# Side-chain changes in a minibinder against an alpha/beta hydrolase

The starting design was a helical minibinder of 72 residues, set against an alpha/beta hydrolase from Enterobacterales through its first and third helices. Every structure and binding effect described here was computed rather than measured.

Target sequence: MLVTSGIPQLSYVSEGRGPLVIMLHGLLMDGKSWTDNGMSSFFSPFFHVVCPDLLGHGKSVKPHVQSLYTQENQALSIVKIMDALDYEKAHVIGYSSGAWVGLGLLNHYPERLNSAVLGGWDFSNGLPETPNGKLTFDMFISFARTTAPELTSGLSLEDEESIKCFFNELRKYTGEKEGLFPYQTPTLFWAGTSDPYYVSMAAIAEQYSLPMITGKGDHLSEINNPDKASINGIFKFIESLEG

Starting design: KTYSKEFQSLAWVVFIGALWYYIEILKVKGDNTTLDDINELIAEVRKMTGGNEELFQIMKDFIDKYFVAALN

In silico complex, binder last:
Amino acid sequence: MLVTSGIPQLSYVSEGRGPLVIMLHGLLMDGKSWTDNGMSSFFSPFFHVVCPDLLGHGKSVKPHVQSLYTQENQALSIVKIMDALDYEKAHVIGYSSGAWVGLGLLNHYPERLNSAVLGGWDFSNGLPETPNGKLTFDMFISFARTTAPELTSGLSLEDEESIKCFFNELRKYTGEKEGLFPYQTPTLFWAGTSDPYYVSMAAIAEQYSLPMITGKGDHLSEINNPDKASINGIFKFIESLEG
Amino acid sequence: KTYSKEFQSLAWVVFIGALWYYIEILKVKGDNTTLDDINELIAEVRKMTGGNEELFQIMKDFIDKYFVAALN
């Protein structure tokens, strides 16, 4: 069983005992986001909660090797954590780029999932279009450094290159016009009504009869300060699958 | 300089909203998109910022740099 031998071991924090729930953060964030927003502590009395720092983020290694950042290899890095912890299956909660990684698990390793909660990602289109094509890393990082300097202030130019590798793989996502949804794995959508991605996610949820938790927040506030109702709805979905 | 989480949330919403607003113009007008259409976008972006002049100026600078240049 050496399928993960070439895949970097991600850093993660762990809390609680019971069935495994892995929480996957968005771009420029890290696994502590789930502690900071109350999700980890809400789940840890009932679940073994694991919050990795995704590749290129936080305390995880930050290689400049583009091929390590593919959706499949990033999903495999989550499988590597599960193998190290001796879990055959996990629930996954992913937000934004973390939802994109969660989709990678659904596509490539569905047998390893009890369920997937996917939030804050445009599954129809991926990254937004601009007049010059799909959003470029230069636009993204320039805007992030201008408007959210605390997310980028500790980001050296060398580590920025790793974030660019991650971004480039997100940028390849063209959406699904056919047949990816529904998966056999139970899947829940999650988005705030003020998130620009809400309408696209709601349309997909309706089209494929997926359950969806609707918060009141926007793209950032929904993950940074989720409503108690959203947290509880996600918890109830996952809890219902533990029979 | 650091910004509040409310500023950052608003900034992201306005950034994506501006992109989507302009893409809808392109779907309708394509190569016929003009500077007047960009001025309409800028006016809409000002509304999106809710009177936050610092965010508006950041957005106008991005529109000038990326959207005006793309008209050719």

Binder helix 1 supplied most of the interface. Its A11, W12 and F15 lay against a largely hydrophobic patch around target F140 and F143, while S9 and V13 met target D218. Further along, binder I16 through I23 reached the target loops carrying P196 and P128 to P131. Binder helix 3 covered the target helix running through M139 to T147 and extended to target P131.

Each variant was compared with the reference, the best design up to that point, beginning with this one.

## M59W

Binder M59, in helix 3, rested against target F143. With M59W adopted, the target was predicted to be held about equally tightly. The tryptophan kept that contact and added target M139, which binder F67 also reached. The site apparently had room for a larger side chain without rewarding it, and M59 stayed.

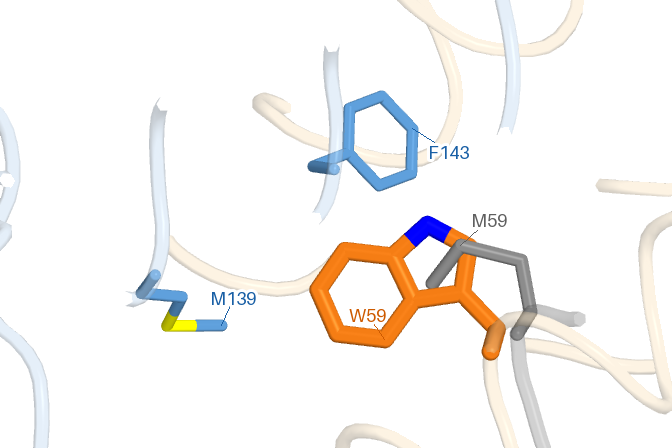
M59W beside target M139 and F143, with the old side chain in gray, the new one in orange and target residues in blue. These views use one predicted model apiece and draw its polar contacts as dashes; the text goes by what most predictions agree on, which may be fewer bonds.

## F7A

Near the start of helix 1, binder F7 leaned on target T147. The F7A variant was predicted to bind less strongly and was set aside. Alanine made no lasting contact with the target, probably because a methyl group could not span the gap the ring had filled.

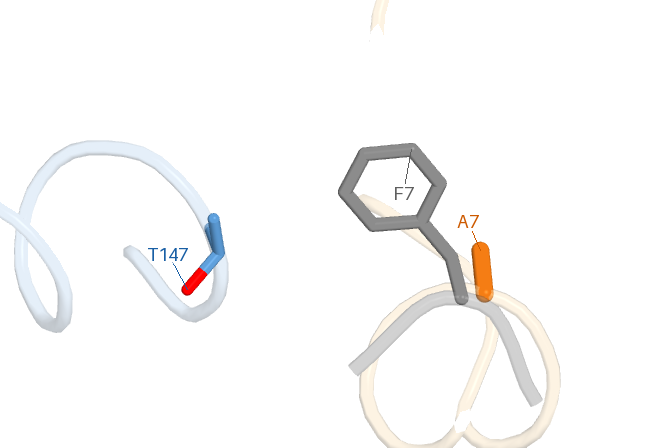
F7A shown with target T147.

## I58R

Binder I58, in helix 3, touched target T146 and T147. Introducing I58R lowered the predicted affinity, so isoleucine was retained. The variant could not be placed reliably on the target, leaving no contacts to interpret. A long, charged side chain may have been a poor substitute for compact packing against the threonines.

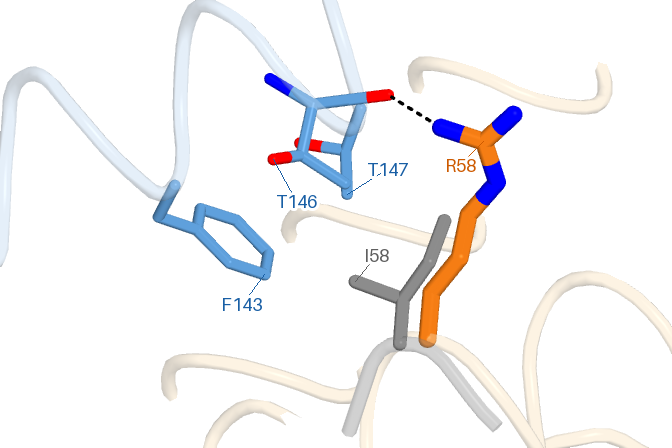
I58R shown with target F143, T146 and T147.

## I23R

Late in helix 1, binder I23 lay against target E129. With I23R in place, the target was expected to be held much more tightly, and this variant became the reference.

The arginine formed a salt bridge with target D122. Binder W12, F62 and F67 gained contacts with target A144, M139 and T130, respectively, while binder L19 lost target T130. A long, positive side chain likely suited this acidic region better than isoleucine, which could offer only packing.

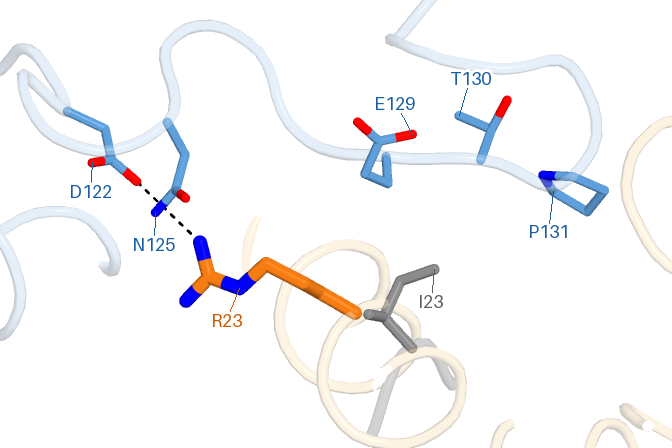
I23R shown with target D122, N125 and E129 to P131.

## A11L

Binder A11, in helix 1, sat against target F143 and T147. The A11L variant was computed to bind far less strongly and was dropped. Leucine kept target T147 but lost F143, and the contacts of helix 3 shifted: binder F62 replaced I58 on target T146, and binder Y66 gained a hydrogen bond to target S142. This suggested a space too tight for leucine to enter without disturbing its neighbours.

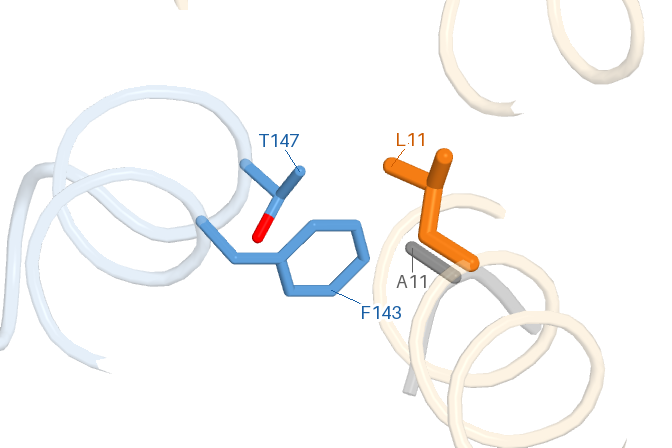
A11L shown with target F143 and T147.

## Q8M

Binder Q8, in helix 1, touched target A148 and hydrogen-bonded to target E150. Introducing Q8M left the predicted affinity about where it was. Methionine preserved the packing without the hydrogen bond, which may have contributed little because water competes for such bonds. The reference kept Q8.

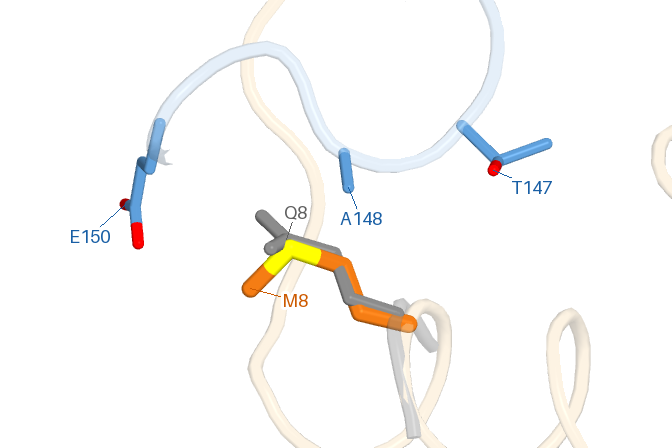
Q8M shown with target T147, A148 and E150.

## F15I

In the middle of helix 1, binder F15 nestled against target L135 and F143. With F15I, the modelled hold on the target was much weaker, and the change was not kept. No dependable bound arrangement emerged. Plausibly, a shorter side chain branching close to the backbone could not replace the reach and flat face of the ring.

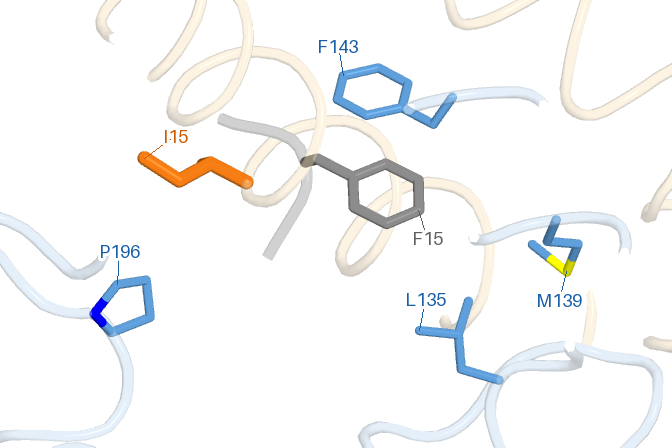
F15I laid onto the reference's pose, with target L135, M139, F143 and P196.

## W12F

Binder W12, in helix 1, spanned target F140, F143, A144 and L220. The W12F variant was predicted to bind about as strongly, so W12 remained. Phenylalanine settled against target H219 and L220, and binder F62 lost target F143. The smaller ring seemed to find different but comparable packing.

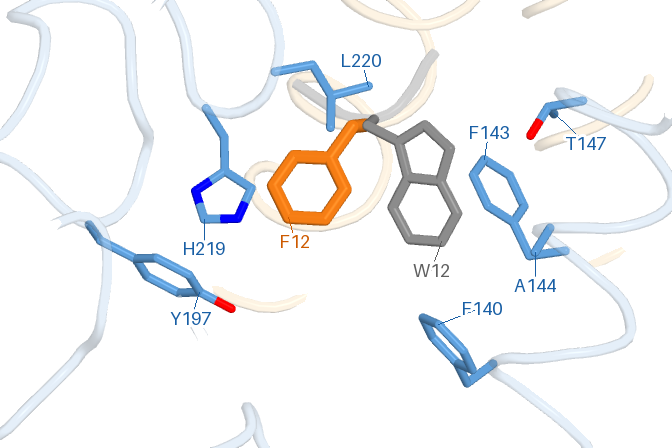
W12F shown with target F140, F143, A144, H219 and L220.

## F15W

This change enlarged the binder ring that met target L135 and F143. Introducing F15W kept the computed affinity roughly level. Tryptophan held both contacts and added target F140. Elsewhere, binder I16 reached target H219 and binder Y66 hydrogen-bonded to target S142, while binder F62 lost target F143. Another aromatic evidently could fill the role, but F15 stayed in the reference.

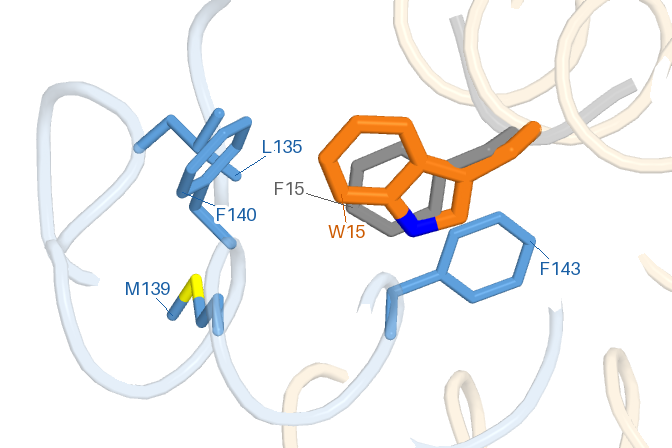
F15W shown with target L135, M139, F140 and F143.

## F15L

Here leucine replaced the same binder ring beside target L135 and F143. With F15L adopted, the target was predicted to be held far more weakly, and the variant was discarded. As with isoleucine, its placement was uncertain. Since leucine branches further from the backbone, loss of the large aromatic surface was the likelier explanation for both results.

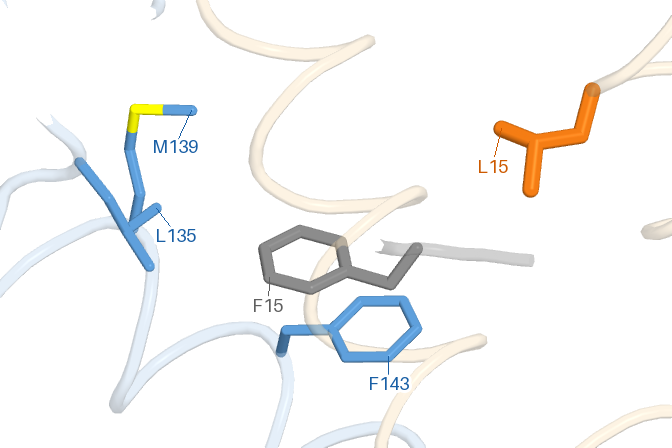
F15L laid onto the reference's pose, with target L135, M139 and F143.

## V13T

Binder V13, in helix 1, presented a nonpolar side chain to target D218. The V13T variant was predicted to bind more strongly and became the reference, carrying I23R with it.

Threonine packed against target P196 and D218 and hydrogen-bonded to the aspartate. Hydrogen bonds also appeared from binder S9 to the backbone of target S221 and from binder W12 to target T147, and binder I16 gained target H219. Threonine is close to valine in shape, so it probably preserved the fit while giving the carboxylate a polar partner.

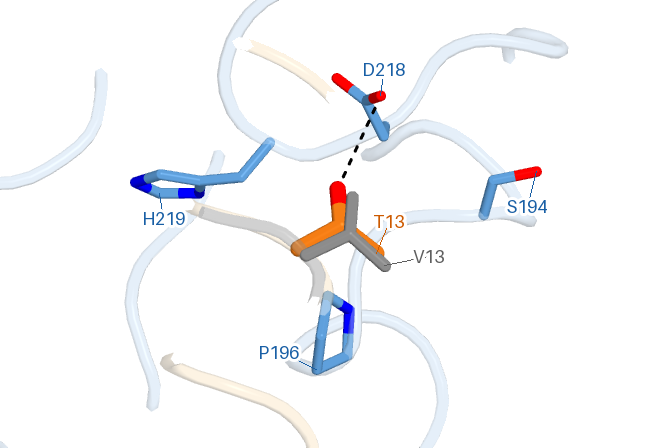
V13T shown with target S194, P196, D218 and H219.

## L19F/Y22F/I58E

In helix 1, binder L19 touched target P128, and binder Y22 lay along target E129 to P131. In helix 3, binder I58 met target F143 and T146. Introducing L19F/Y22F/I58E sharply lowered the predicted affinity, and none of the changes was kept.

Binder F19 spread over target P128, T130 and L135, but binder F22 lost target E129, and binder E58 only grazed target T146. Lost hydrophobic packing at position 58 would agree with the I58R result, although no single change could be blamed.

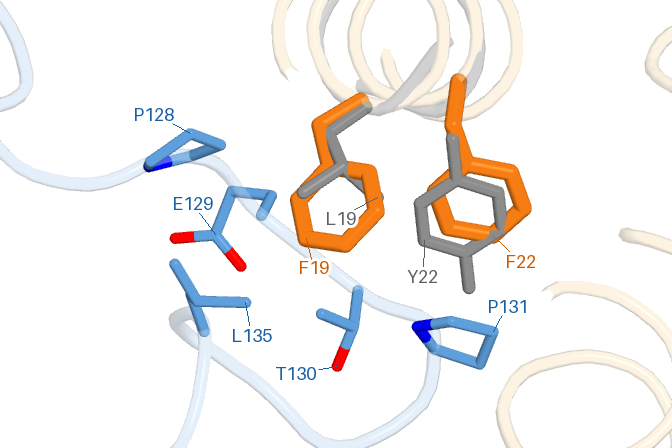
L19F and Y22F shown with target P128 to P131 and L135.

## S9T

Binder S9, in helix 1, hydrogen-bonded to target D218 and the backbone of target S221. With S9T in place, the target was expected to be held more weakly, so serine stayed. Threonine touched target S221 but made neither bond, and binder T13 lost target P196. The added methyl may have turned the hydroxyl away from its partners.

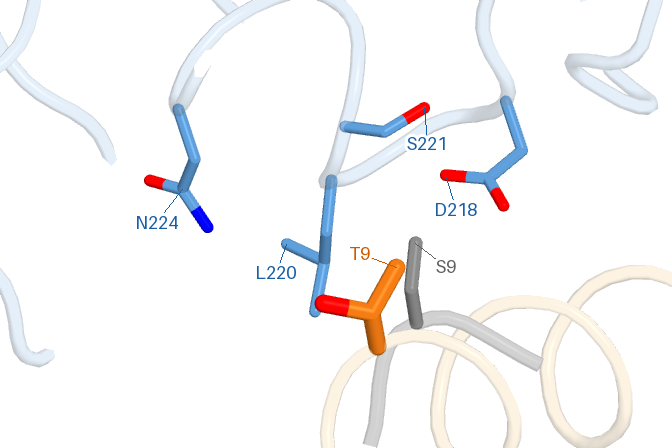
S9T shown with target D218, L220, S221 and N224.

## F15Q

Binder F15 still rested on target L135 and F143 when glutamine was tried there. The F15Q variant was computed to bind less strongly and was not carried forward. Glutamine retained only target F143, and binder R23 lost its packing against target E129. The missing ring was again a likely cause, though the contacts did not explain why the penalty was milder than for isoleucine or leucine against the earlier reference.

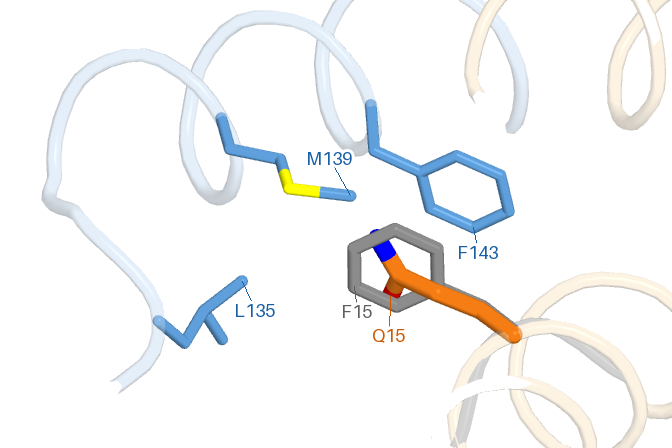
F15Q shown with target L135, M139 and F143.

## T13Q

Binder T13 touched target P196 and hydrogen-bonded to target D218. Introducing T13Q reduced the modelled affinity, and threonine was retained. Glutamine still touched the aspartate but lost the hydrogen bond and the proline contact. The bond from binder S9 to target S221 also disappeared, and gains such as a hydrogen bond from binder Y66 to target D138 did not compensate. Polarity alone seemed insufficient without threonine's short reach.

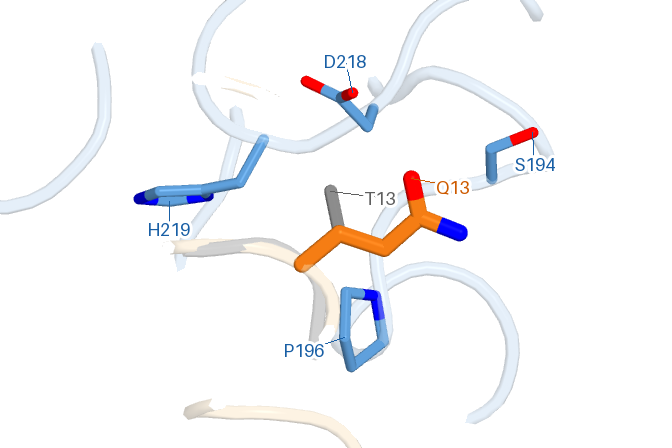
T13Q shown with target S194, P196, D218 and H219.

## Y3F/I16A/M59L

Binder Y3, in the opening loop, touched target T147. Binder I16, in helix 1, met target P196, Y197 and H219, and binder M59 met target F143. With Y3F/I16A/M59L adopted, the predicted hold on the target was weaker, and the reference stood.

Binder F3 and L59 kept their partners, whereas A16 reached only target P196. Binder S9, T13 and R23 also lost contacts, although binder Y66 gained a hydrogen bond to target D138. A gap left at position 16 was a plausible cause, but that change was not tested alone.

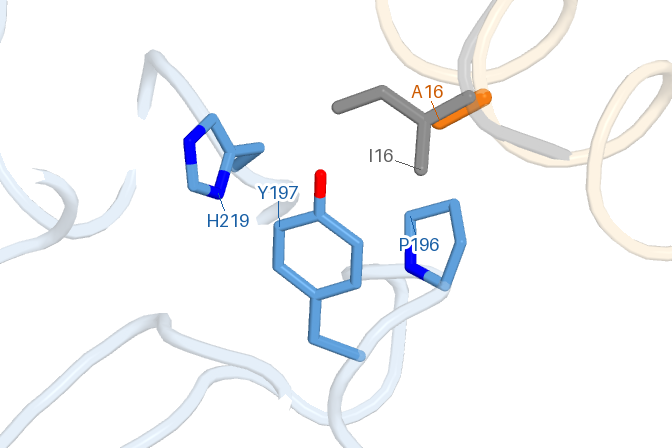
I16A shown with target P196, Y197 and H219.

## I16W/L19K/F67V

Binder I16 lay against target P196, Y197 and H219, binder L19 against target P128, and binder F67, in helix 3, against target T130 and P131. The I16W/L19K/F67V variant was predicted to bind far less strongly and was set aside.

Binder W16 exchanged target Y197 for P128, binder K19 touched target P128 and M139, and binder V67 kept only target P131. Binder I58 and A70 lost target F143 and P131, respectively. Added bulk, a charge among nonpolar neighbours and looser helix 3 packing could each have contributed.

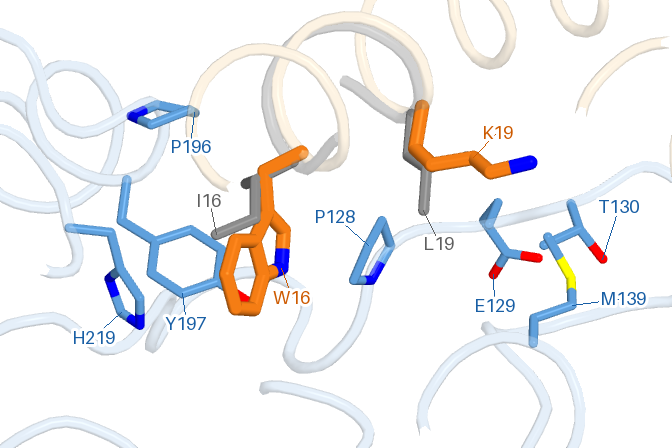
I16W and L19K shown with target P128, M139, P196, Y197 and H219.

## W20L/T33I/I42K

Binder W20, in helix 1, only brushed target D122, P196 and Y197. Binder T33, in a loop, and I42, in helix 2, had no consistent contact with the target. Introducing W20L/T33I/I42K raised the predicted affinity, and all three changes entered the reference.

Binder L20 packed against target P196, while binder I33 and K42 stayed out of the interface. The salt bridge from binder R23 to target D122, first seen with I23R, appeared again as a gain. Removing the bulky ring may have given that pair room, but effects of the other changes on the binder's fold could not be excluded.

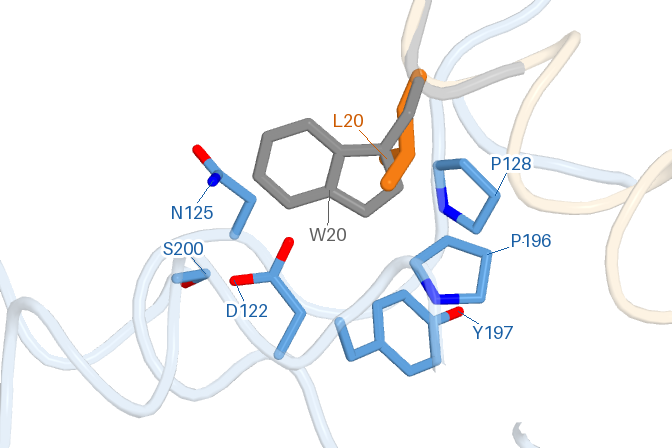
W20L shown with target D122, N125, P196 and Y197.

## V13T/W20L/I23R/T33I/I42K

This last reference was the best design overall. It was predicted to bind far more strongly than the starting design, and its interface was modelled with confidence.

Final design: KTYSKEFQSLAWTVFIGALLYYREILKVKGDNITLDDINELKAEVRKMTGGNEELFQIMKDFIDKYFVAALN

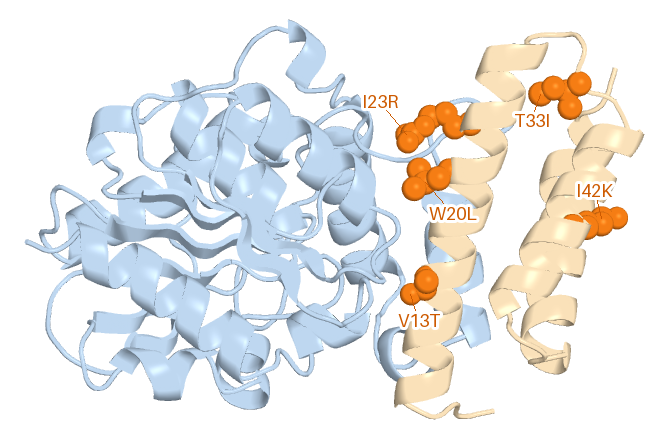
The whole final complex, with the target in pale blue, the binder in pale orange and side chains that differ from the start as orange spheres.

## What the target wants from a binder

The predictions favored a helix with a hydrophobic centre and well-placed polar groups on either side. Around target F143, that meant a small residue at binder position 11 and aromatics at 12 and 15, where phenylalanine and tryptophan performed similarly. At target D218, it meant short hydroxyl side chains, serine at binder position 9 and threonine at 13. Near target D122, arginine at binder position 23 gave the largest predicted gain from a single change.

Around these, the predictions favored retaining binder F7 and I58. Medium-sized hydrophobic residues at binder positions 16, 19 and 20, and phenylalanine at 67, had support only from combined changes, while positions 8 and 59 tolerated the replacements tried. The changes to avoid in the binder were bulk at 11, loss of the ring at 7 or 15, an extra methyl at 9, a longer polar side chain at 13 and, probably, either charge at 58.